Engineer: The target is a helicase associated domain-containing protein from Parabacteroides goldsteinii: LLSAERIARMDAEGFIWTVDDVWMENYEKLQQFFSENNRWPTARENKLGSWCFVQRRALKKGELSSDRRSLLDKISFPWSLR

The starting antibody Fv, with HC and LC each numbered sequentially: VH: DVQLQESGPSLVKPSQTLSLTCSVTGDSITRRGWSWIRKFPGNRLEYMGFVYSDGLTYYNPSLKSRISITRDTSKNQYYLDLNSVTTEDTATYYCANRQGEYWGQGTLVTVSA VL: DIVLTQSPATLSVTPGNSVSLSCRASQSVSFLLHWYQQKSHESPRLLIKYDDMLVSGIPSRFSGSGSGTDFTLSINSVETEDFGMYFCQQTFGFRSTFGGGTKLEIK

Structure prediction before any mutation:
């Protein structure tokens, strides 16, 4: 864990929490899917649905980065399906 | 340390095809999405289109019938072809990664008779 | 297409003062709004991505804020190297557009 002072210094020196381009490509595709369909893809429906499943599993396992979690929260991504 | 460099002609005649190459070093082009952007006289920027890391392309609808973006992964290059150019296509052309973190230096292309 | 309107068109400022640049979208772009700087004879340089995420290597005097349709780029204590053009860009869906730019110049 990084201290608050060290995190603030890293931010001041231009360090930011980033996501890679491929992850962002899927994120963009997910936003478009919701925009077009007013629903989220199901896990077996297509590759994007599988990607969503992977994000949910990563969260459950504590392996999802805070940046990725925050970005999915920003679009009200459903972490649990009923 | 990702670097991009545009190359191609600086002068193209009307009705010809404008063909540009973006050479990428410091990363594999299959790991990112890649864009073409142009800047017109008067400082207006236009997003022309992109290719995702998986090869899926999107083109600006105003250019749809004239534009093609392709890749050669063995050369680590991607390309712009713009057909049937007119003087209104005179601009500085940039290659960049989709997320906009890395840009080429830009190449001015003038379309004139 | 989503139109981005930047204001003011030109902003004159004395180094050391702080400024805010506006970008308004014709419809919501959520947080998919990015800010670039372009100086004469240079390529665009990404400053802020996804509304408020400062890009690595960009000075902390730059910050972004806003949501939906109204976005602001703030420069705290402008330095002489900050003068130039500033553009906003939206990437909502697959379509992307740029604003018309704000010129930041020395007063």
């Amino acid at each position: 864990l990084l201290s608050a002072e060290r995190i603030a210094r890293m931010d001041a020196e231009g360090f930011i929490w980033t996501v890679d381009d491929v992850w962002m490509e899927n994120y963009e595709k997910l936003q478009q899917f919701f925009s077009e369909n007013n629903r989220w893809p199901t896990a077996r429906e297509n590759k994007l649905g599988s990607w969503c499943f992977v994000q949910r599993r990563a969260l459950k396992k504590g392996e999802l980065s805070s940046d990725r979690r925050s970005l999915l929260d920003k679009i009200s991504f459903p972490w649990s399906l009923r | 340390d990702v670097q991009l460099q545009e190359s191609g002609p600086s002068l193209v005649k009307p009705s010809q095809t404008l063909s540009l190459t973006c050479s990428v070093t410091g990363d594999s082009i299959t790991r990112r999405g890649w864009s073409w952007i142009r800047k017109f006289p008067g400082n207006r920027l236009e997003y022309m289109g992109f290719v995702y890391s998986d090869g899926l392309t999107y083109y600006n609808p105003s250019l749809k019938s004239r534009i093609s973006i392709t890749r050669d992964t063995s050369k680590n290059q991607y390309y712009l072809d713009l057909n049937s150019v007119t003087t209104e296509d005179t601009a500085t052309y940039y290659c960049a990664n989709r997320q906009g973190e890395y840009w080429g230096q830009g190449t001015l292309v003038t379309v004139s008779a | 297409d989503i139109v981005l309107t930047q204001s003011p068109a030109t902003l004159s400022v004395t180094p050391g003062n702080s400024v805010s640049l506006s970008c308004r979208a014709s419809q919501s772009v959520s947080f998919l709004l990015h800010w670039y700087q372009q100086k004469s004879h240079e390529s665009p340089r990404l400053l802020i991505k996804y509304d408020d995420m400062l890009v690595s290597g960009i000075p902390s005097r730059f910050s972004g804020s806003g949501s939906g349709t109204d976005f602001t780029l703030s420069i705290n204590s402008v330095e002489t190297e900050d003068f130039g053009m500033y553009f906003c860009q939206q990437t909502f869906g697959f379509r992307s557009t740029f604003g018309g730019g704000t010129k930041l110049e020395i007063k």

Analyst: Every structure here, and every gain or loss in binding, is computed rather than measured.

Engineer: The first candidate pairs HC G33F with LC L54R. Gly33's backbone hydrogen-bonds to target Glu25, while Leu54 has no steady contact. Is predicted binding up, down or flat?

Analyst: Far down, with no reliable pose. A phenyl ring may not fit where the backbone approaches Glu25, though either substitution could be responsible.

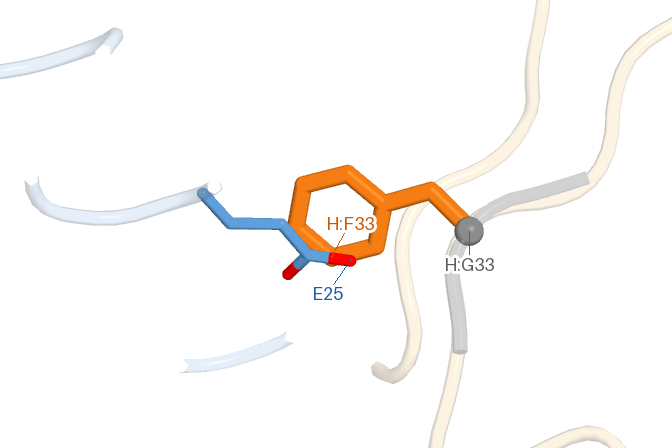
HC G33F laid onto the earlier pose by target Glu25, with the old side chain gray, the new orange and the target blue. In every panel, a dashed line is a polar contact in that particular model; only those that persist from model to model count as bonds in the text.

Engineer: HC Ser53 hydrogen-bonds to target Glu25 through backbone and side chain, and HC Asn97 bonds to target Asp21. Up, down or flat after S53R with N97G?

Analyst: Sharply down in the prediction, again without a trustworthy pose. Arginine complements the acid's charge, but replacing two small polar side chains probably breaks closely fitted hydrogen bonds.

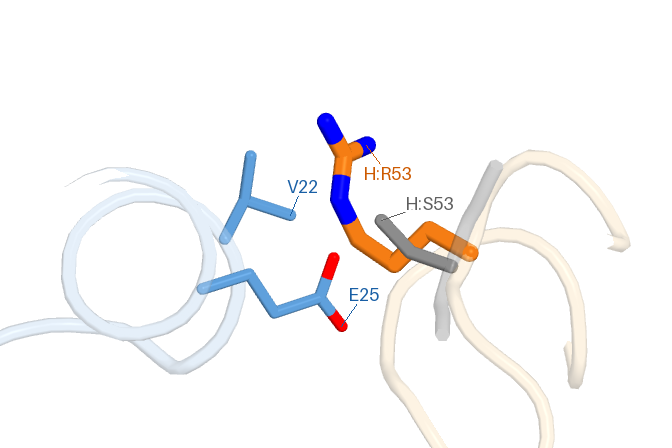
HC S53R laid onto the earlier pose, with target Val22 and Glu25.

Engineer: LC Phe92 makes no steady target contact. Tell me what F92L does to predicted affinity.

Analyst: Raises it, making this the running best. Leu92 has no steady contact either, and LC Leu32 leaves target Gln31, so the contacts don't explain the gain.

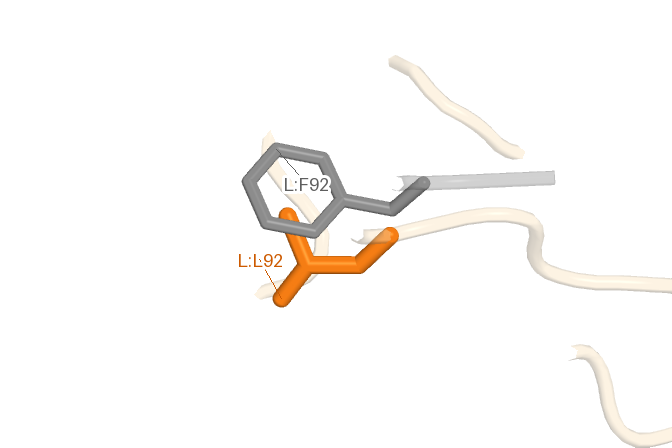
LC F92L, with no target residue close enough to draw.

Engineer: HC Glu101 sits near the like-charged target Asp21, and LC Ser30 has no steady contact. Is complex formation favoured or disfavoured by E101L with S30I?

Analyst: Favoured in the model, and both carry forward. Leu101 rests against target Trp17, while Ile30 makes no steady contact. LC Tyr50 and Met53 reach target Lys74, and LC Gly93's backbone bonds to target Gln31. Relieved repulsion or these LC contacts might help, but the substitutions can't be separated.

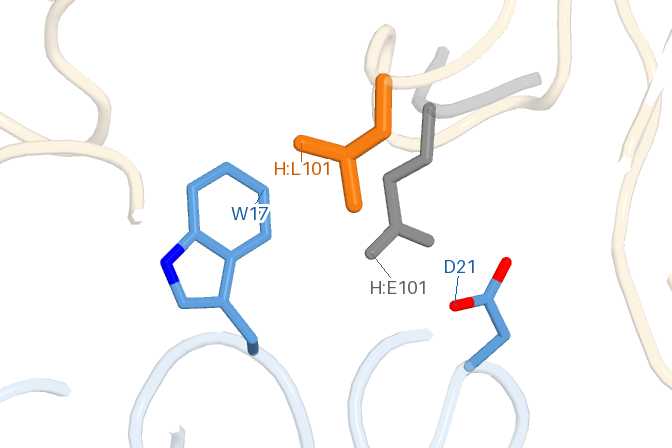
HC E101L with target Trp17 and Asp21.

Engineer: HC Arg98 lies against target Glu28 in a salt bridge, and LC Ser56 hydrogen-bonds to target Glu13's backbone. With R98L and S56P, would the antibody lose grip?

Analyst: Yes, its predicted grip loosens greatly. Leu98 only grazes target Glu25, Pro56 meets target Trp17, and the pose shifts. HC Tyr52 and Gln99 also lose their bonds to Glu28, suggesting that a polar network has unravelled.

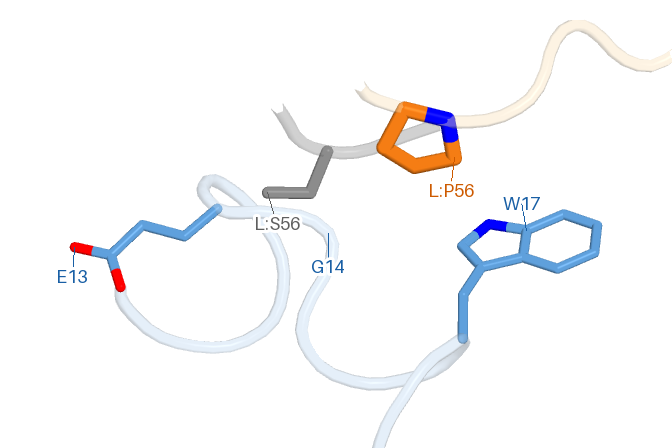
LC S56P with target Glu13, Gly14 and Trp17.

Engineer: HC Tyr52 lies along target Glu25 and Lys29 and hydrogen-bonds to Glu28, the acid that HC Arg98 bridges. Does Y52H with R98M undermine what the running best does well?

Analyst: Yes, predicted binding falls steeply, and no dependable pose emerges. Methionine lacks the charge and histidine is shorter than tyrosine, so Glu28 plausibly loses both partners.

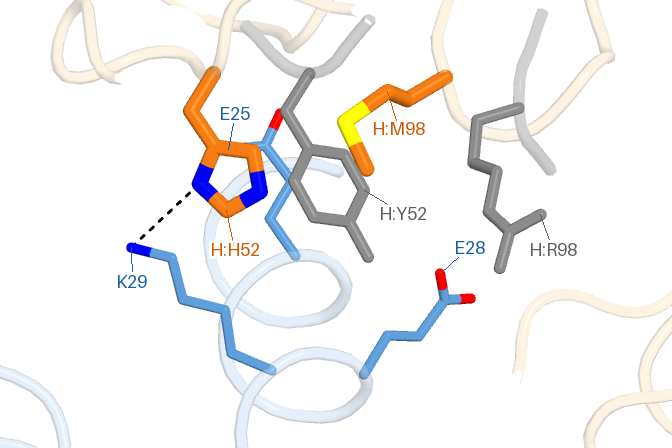
HC Y52H and R98M with target Glu25, Glu28 and Lys29.

Engineer: LC Phe94 contacts target Lys29 and Gln32, with a backbone hydrogen bond to Gln32. How does F94I affect binding?

Analyst: The prediction is about flat, so Phe94 stays. Isoleucine gives up Lys29 but keeps both interactions with Gln32, suggesting that an aromatic ring is optional.

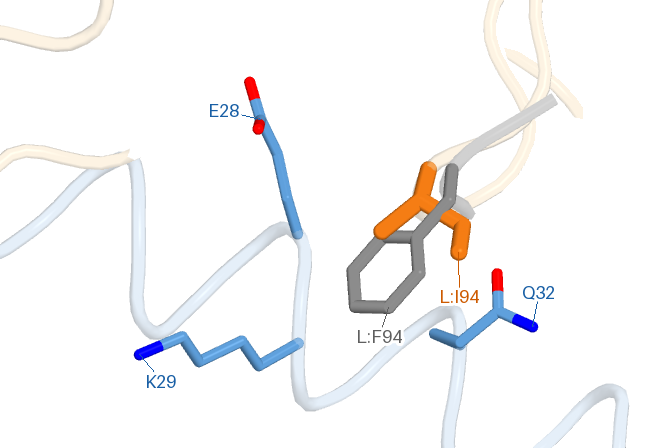
LC F94I with target Glu28, Lys29 and Gln32.

Engineer: HC Gln99 contacts target Met24 and hydrogen-bonds to target Glu28, while LC Ile30 has no steady contact. Up, down or flat after Q99R with I30G?

Analyst: Far down, as modelled. Arg99 keeps Met24 and forms a salt bridge with Glu28, but the pose shifts, separating HC Asn97 from target Asp21 and HC Leu101 from target Trp17. Gly30 makes no steady contact. Arginine's bulk or glycine's flexibility could outweigh the new bridge.

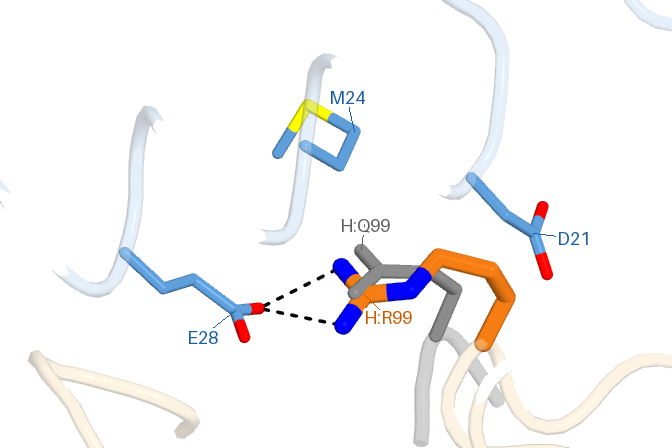
HC Q99R with target Asp21, Met24 and Glu28.

Engineer: HC Gly26 has no steady contact, and LC Leu92 just brushes target Gln31 and Gln32. What does G26R with L92N do to predicted affinity?

Analyst: Raises it, giving a new running best. Neither position changes its contacts, but LC Asp51 gains a salt bridge with target Lys74, LC Ile30 meets target Ile75, and LC Leu32 meets target Tyr27. LC Tyr50 leaves Tyr27 and LC Met53 leaves Lys74. The benefit may come indirectly, from resettled LC loops.

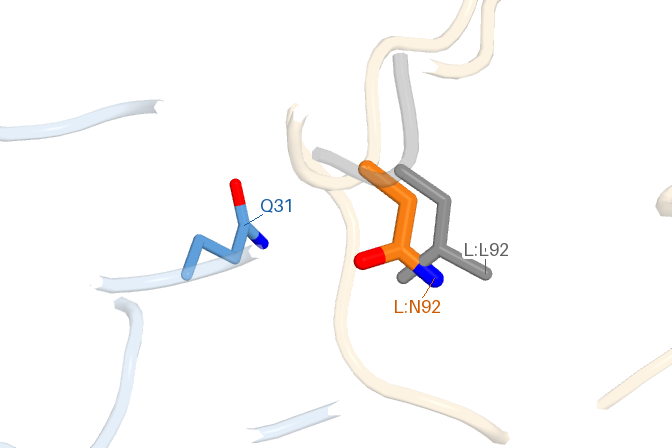
LC L92N with target Gln31.

Engineer: LC Phe94 still touches target Lys29 and Gln32 and bonds to Gln32 through its backbone. Is complex formation favoured or disfavoured by F94H?

Analyst: Disfavoured in the prediction, so Phe94 stays. Histidine touches Gln32 but loses Lys29 and the hydrogen bond. Isoleucine lost Lys29 harmlessly, so the missing bond or greater polarity is the likelier cause.

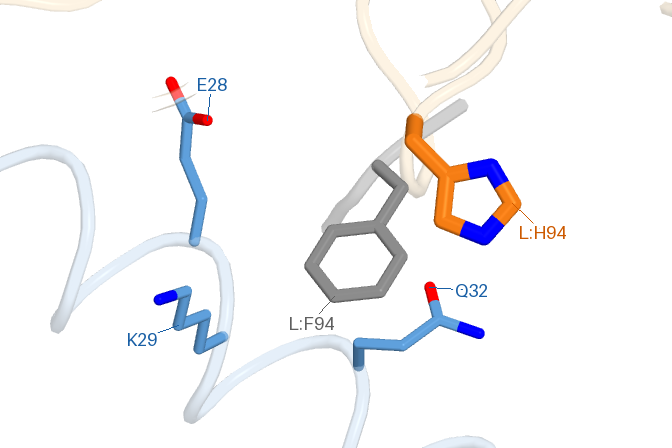
LC F94H with target Glu28, Lys29 and Gln32.

Engineer: HC Asp54 forms a salt bridge with target Lys29 near target Glu25, and LC Gly93's backbone bonds to target Gln31. Would D54E with G93T loosen the grip?

Analyst: Yes, the modelled grip is much looser. Glu54 keeps the same contacts, whereas Thr93 loses the bond and only skims target Gln32. LC Asp51 and Leu32 also leave target Lys74. Threonine may distort a loop that needs glycine, though D54E isn't cleared.

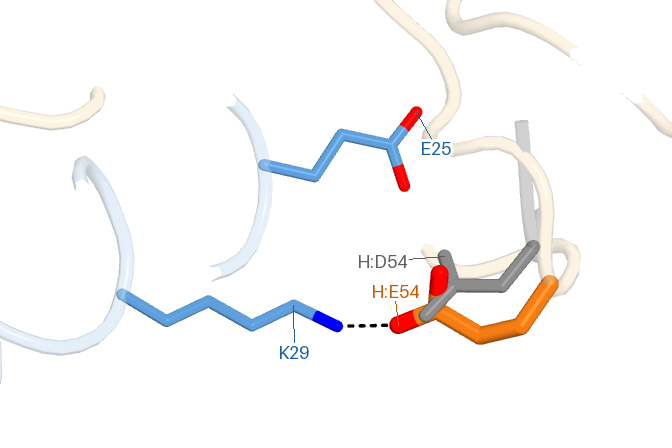
HC D54E with target Glu25 and Lys29.

Engineer: HC Tyr52 hydrogen-bonds to target Glu28, and LC Leu32 lies against target Tyr27 and Lys74. Does Y52F with L32I undermine the running best?

Analyst: Yes, predicted binding drops. Phe52 contacts target Glu25, Glu28 and Lys29 but has no hydroxyl for the bond, and Ile32 keeps only Tyr27. Either loss could account for it.

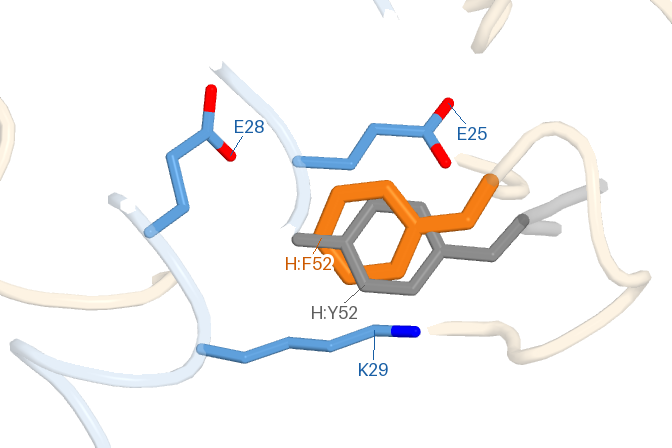
HC Y52F with target Glu25, Glu28 and Lys29.

Engineer: LC Val29 has no steady target contact. Is binding up, down or flat with V29K?

Analyst: Roughly flat in the model, so it isn't adopted. Lysine finds no steady partner either, which probably explains the indifference.

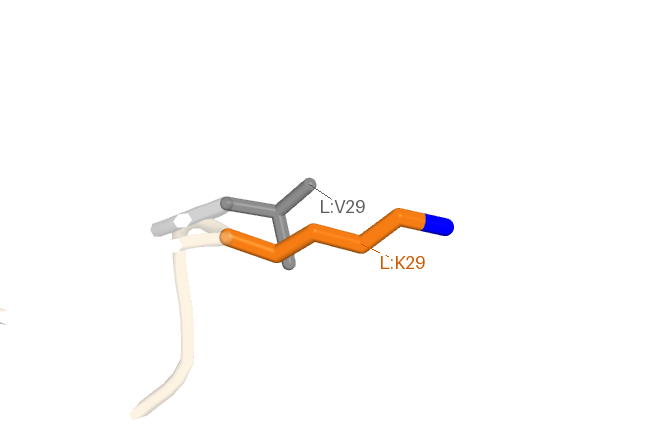
LC V29K, with no target residue near enough to draw.

Engineer: HC Leu101 rests against target Trp17. Up, down or flat when L101E accompanies LC V29K, at that noncontacting position?

Analyst: Up, by prediction, and this becomes the running best. Glu101 is again near target Asp21, and Lys29 of the LC still has no partner. HC Gln99 gains contact with Asp21, and LC Ile30 gains target Lys74 and a backbone bond to target Gln31, although LC Asp52 loses a salt bridge to Lys74. V29K alone was neutral, which points to the reversion or the combination. Leucine's earlier gain may have depended on its context or on S30I.

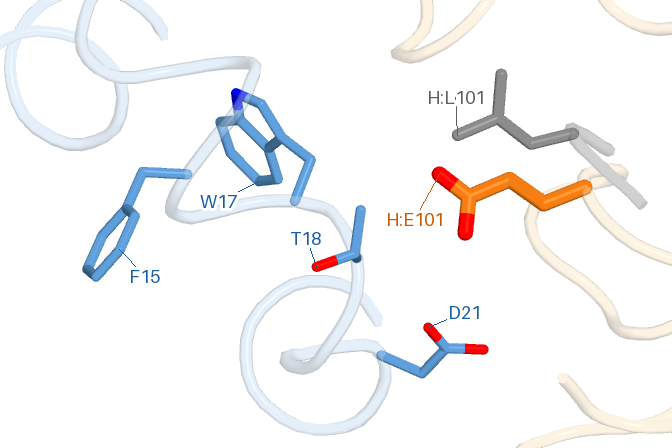
HC L101E with target Phe15, Trp17, Thr18 and Asp21.

Engineer: HC Tyr52 spans target Glu25, Glu28 and Lys29, and HC Ser53 hydrogen-bonds to Glu25. What does Y52V with S53E do to predicted affinity?

Analyst: Lowers it. Val52 retains only Glu25, while Glu53 touches target Val22 and puts a negative charge beside Glu25 in place of hydrogen bonds. Lost coverage and repulsion may both contribute.

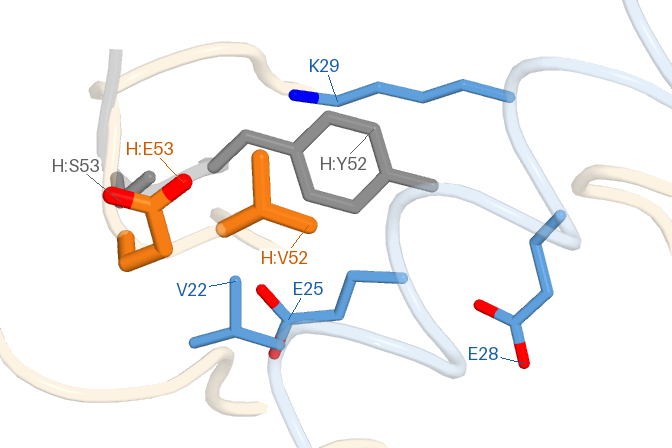
HC Y52V and S53E with target Val22, Glu25, Glu28 and Lys29.

Engineer: HC Arg32 lies against target Asp21 and forms a salt bridge with it. Is complex formation favoured or disfavoured by R32K?

Analyst: Neither, as predicted binding is about the same, and Arg32 stays. Lysine keeps the contact without the bridge, so that bridge seems dispensable while a long, positive side chain remains.

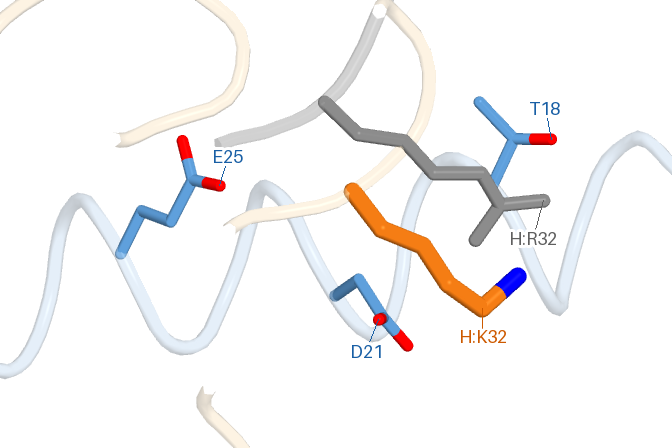
HC R32K with target Thr18, Asp21 and Glu25.

Engineer: Which design is best overall?

Analyst: The one carrying HC G26R and LC V29K, S30I and F92N, with HC Glu101 restored. It has a confident modelled interface and is predicted to bind far better than the start: VH: DVQLQESGPSLVKPSQTLSLTCSVTRDSITRRGWSWIRKFPGNRLEYMGFVYSDGLTYYNPSLKSRISITRDTSKNQYYLDLNSVTTEDTATYYCANRQGEYWGQGTLVTVSA VL: DIVLTQSPATLSVTPGNSVSLSCRASQSKIFLLHWYQQKSHESPRLLIKYDDMLVSGIPSRFSGSGSGTDFTLSINSVETEDFGMYFCQQTNGFRSTFGGGTKLEIK

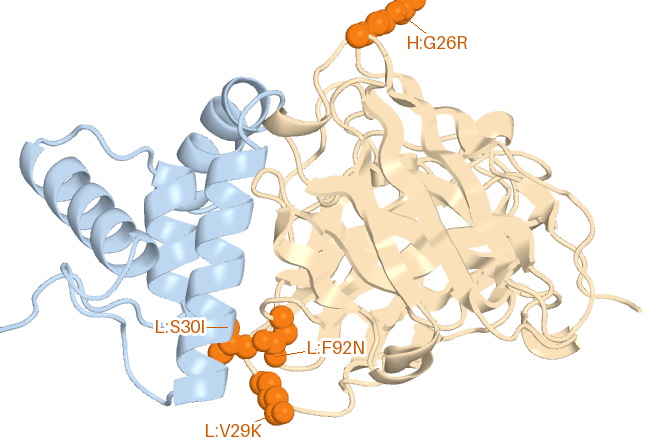
The final complex, with the target pale blue, the antibody pale orange and side chains that differ from the start as orange spheres.

Engineer: What does this target want from a binder?

Analyst: The predictions favour polar HC partners along its acidic helical face: Arg32 or lysine, plus Asn97, at target Asp21; small Gly33 and Ser53 at target Glu25; Tyr52, Arg98 and Gln99 at target Glu28; and Asp54 at target Lys29.

On the LC, they favour Gly93 and a hydrophobic residue at 94, whose backbones bond to target Gln31 and Gln32. Nonpolar Ile30, Leu32 and Tyr50 cover a patch comprising target Met24, Leu71, Lys74 and Ile75, while Asp51 pairs with Lys74. Gains came with substitutions at the margins, sometimes without any direct contact.

The predictions argue against bulk or extra negative charge beside target Glu25, stripping partners from target Glu28, a branched residue at LC 93 and histidine at LC 94. Most of that evidence comes from paired substitutions, so individual blame remains an inference.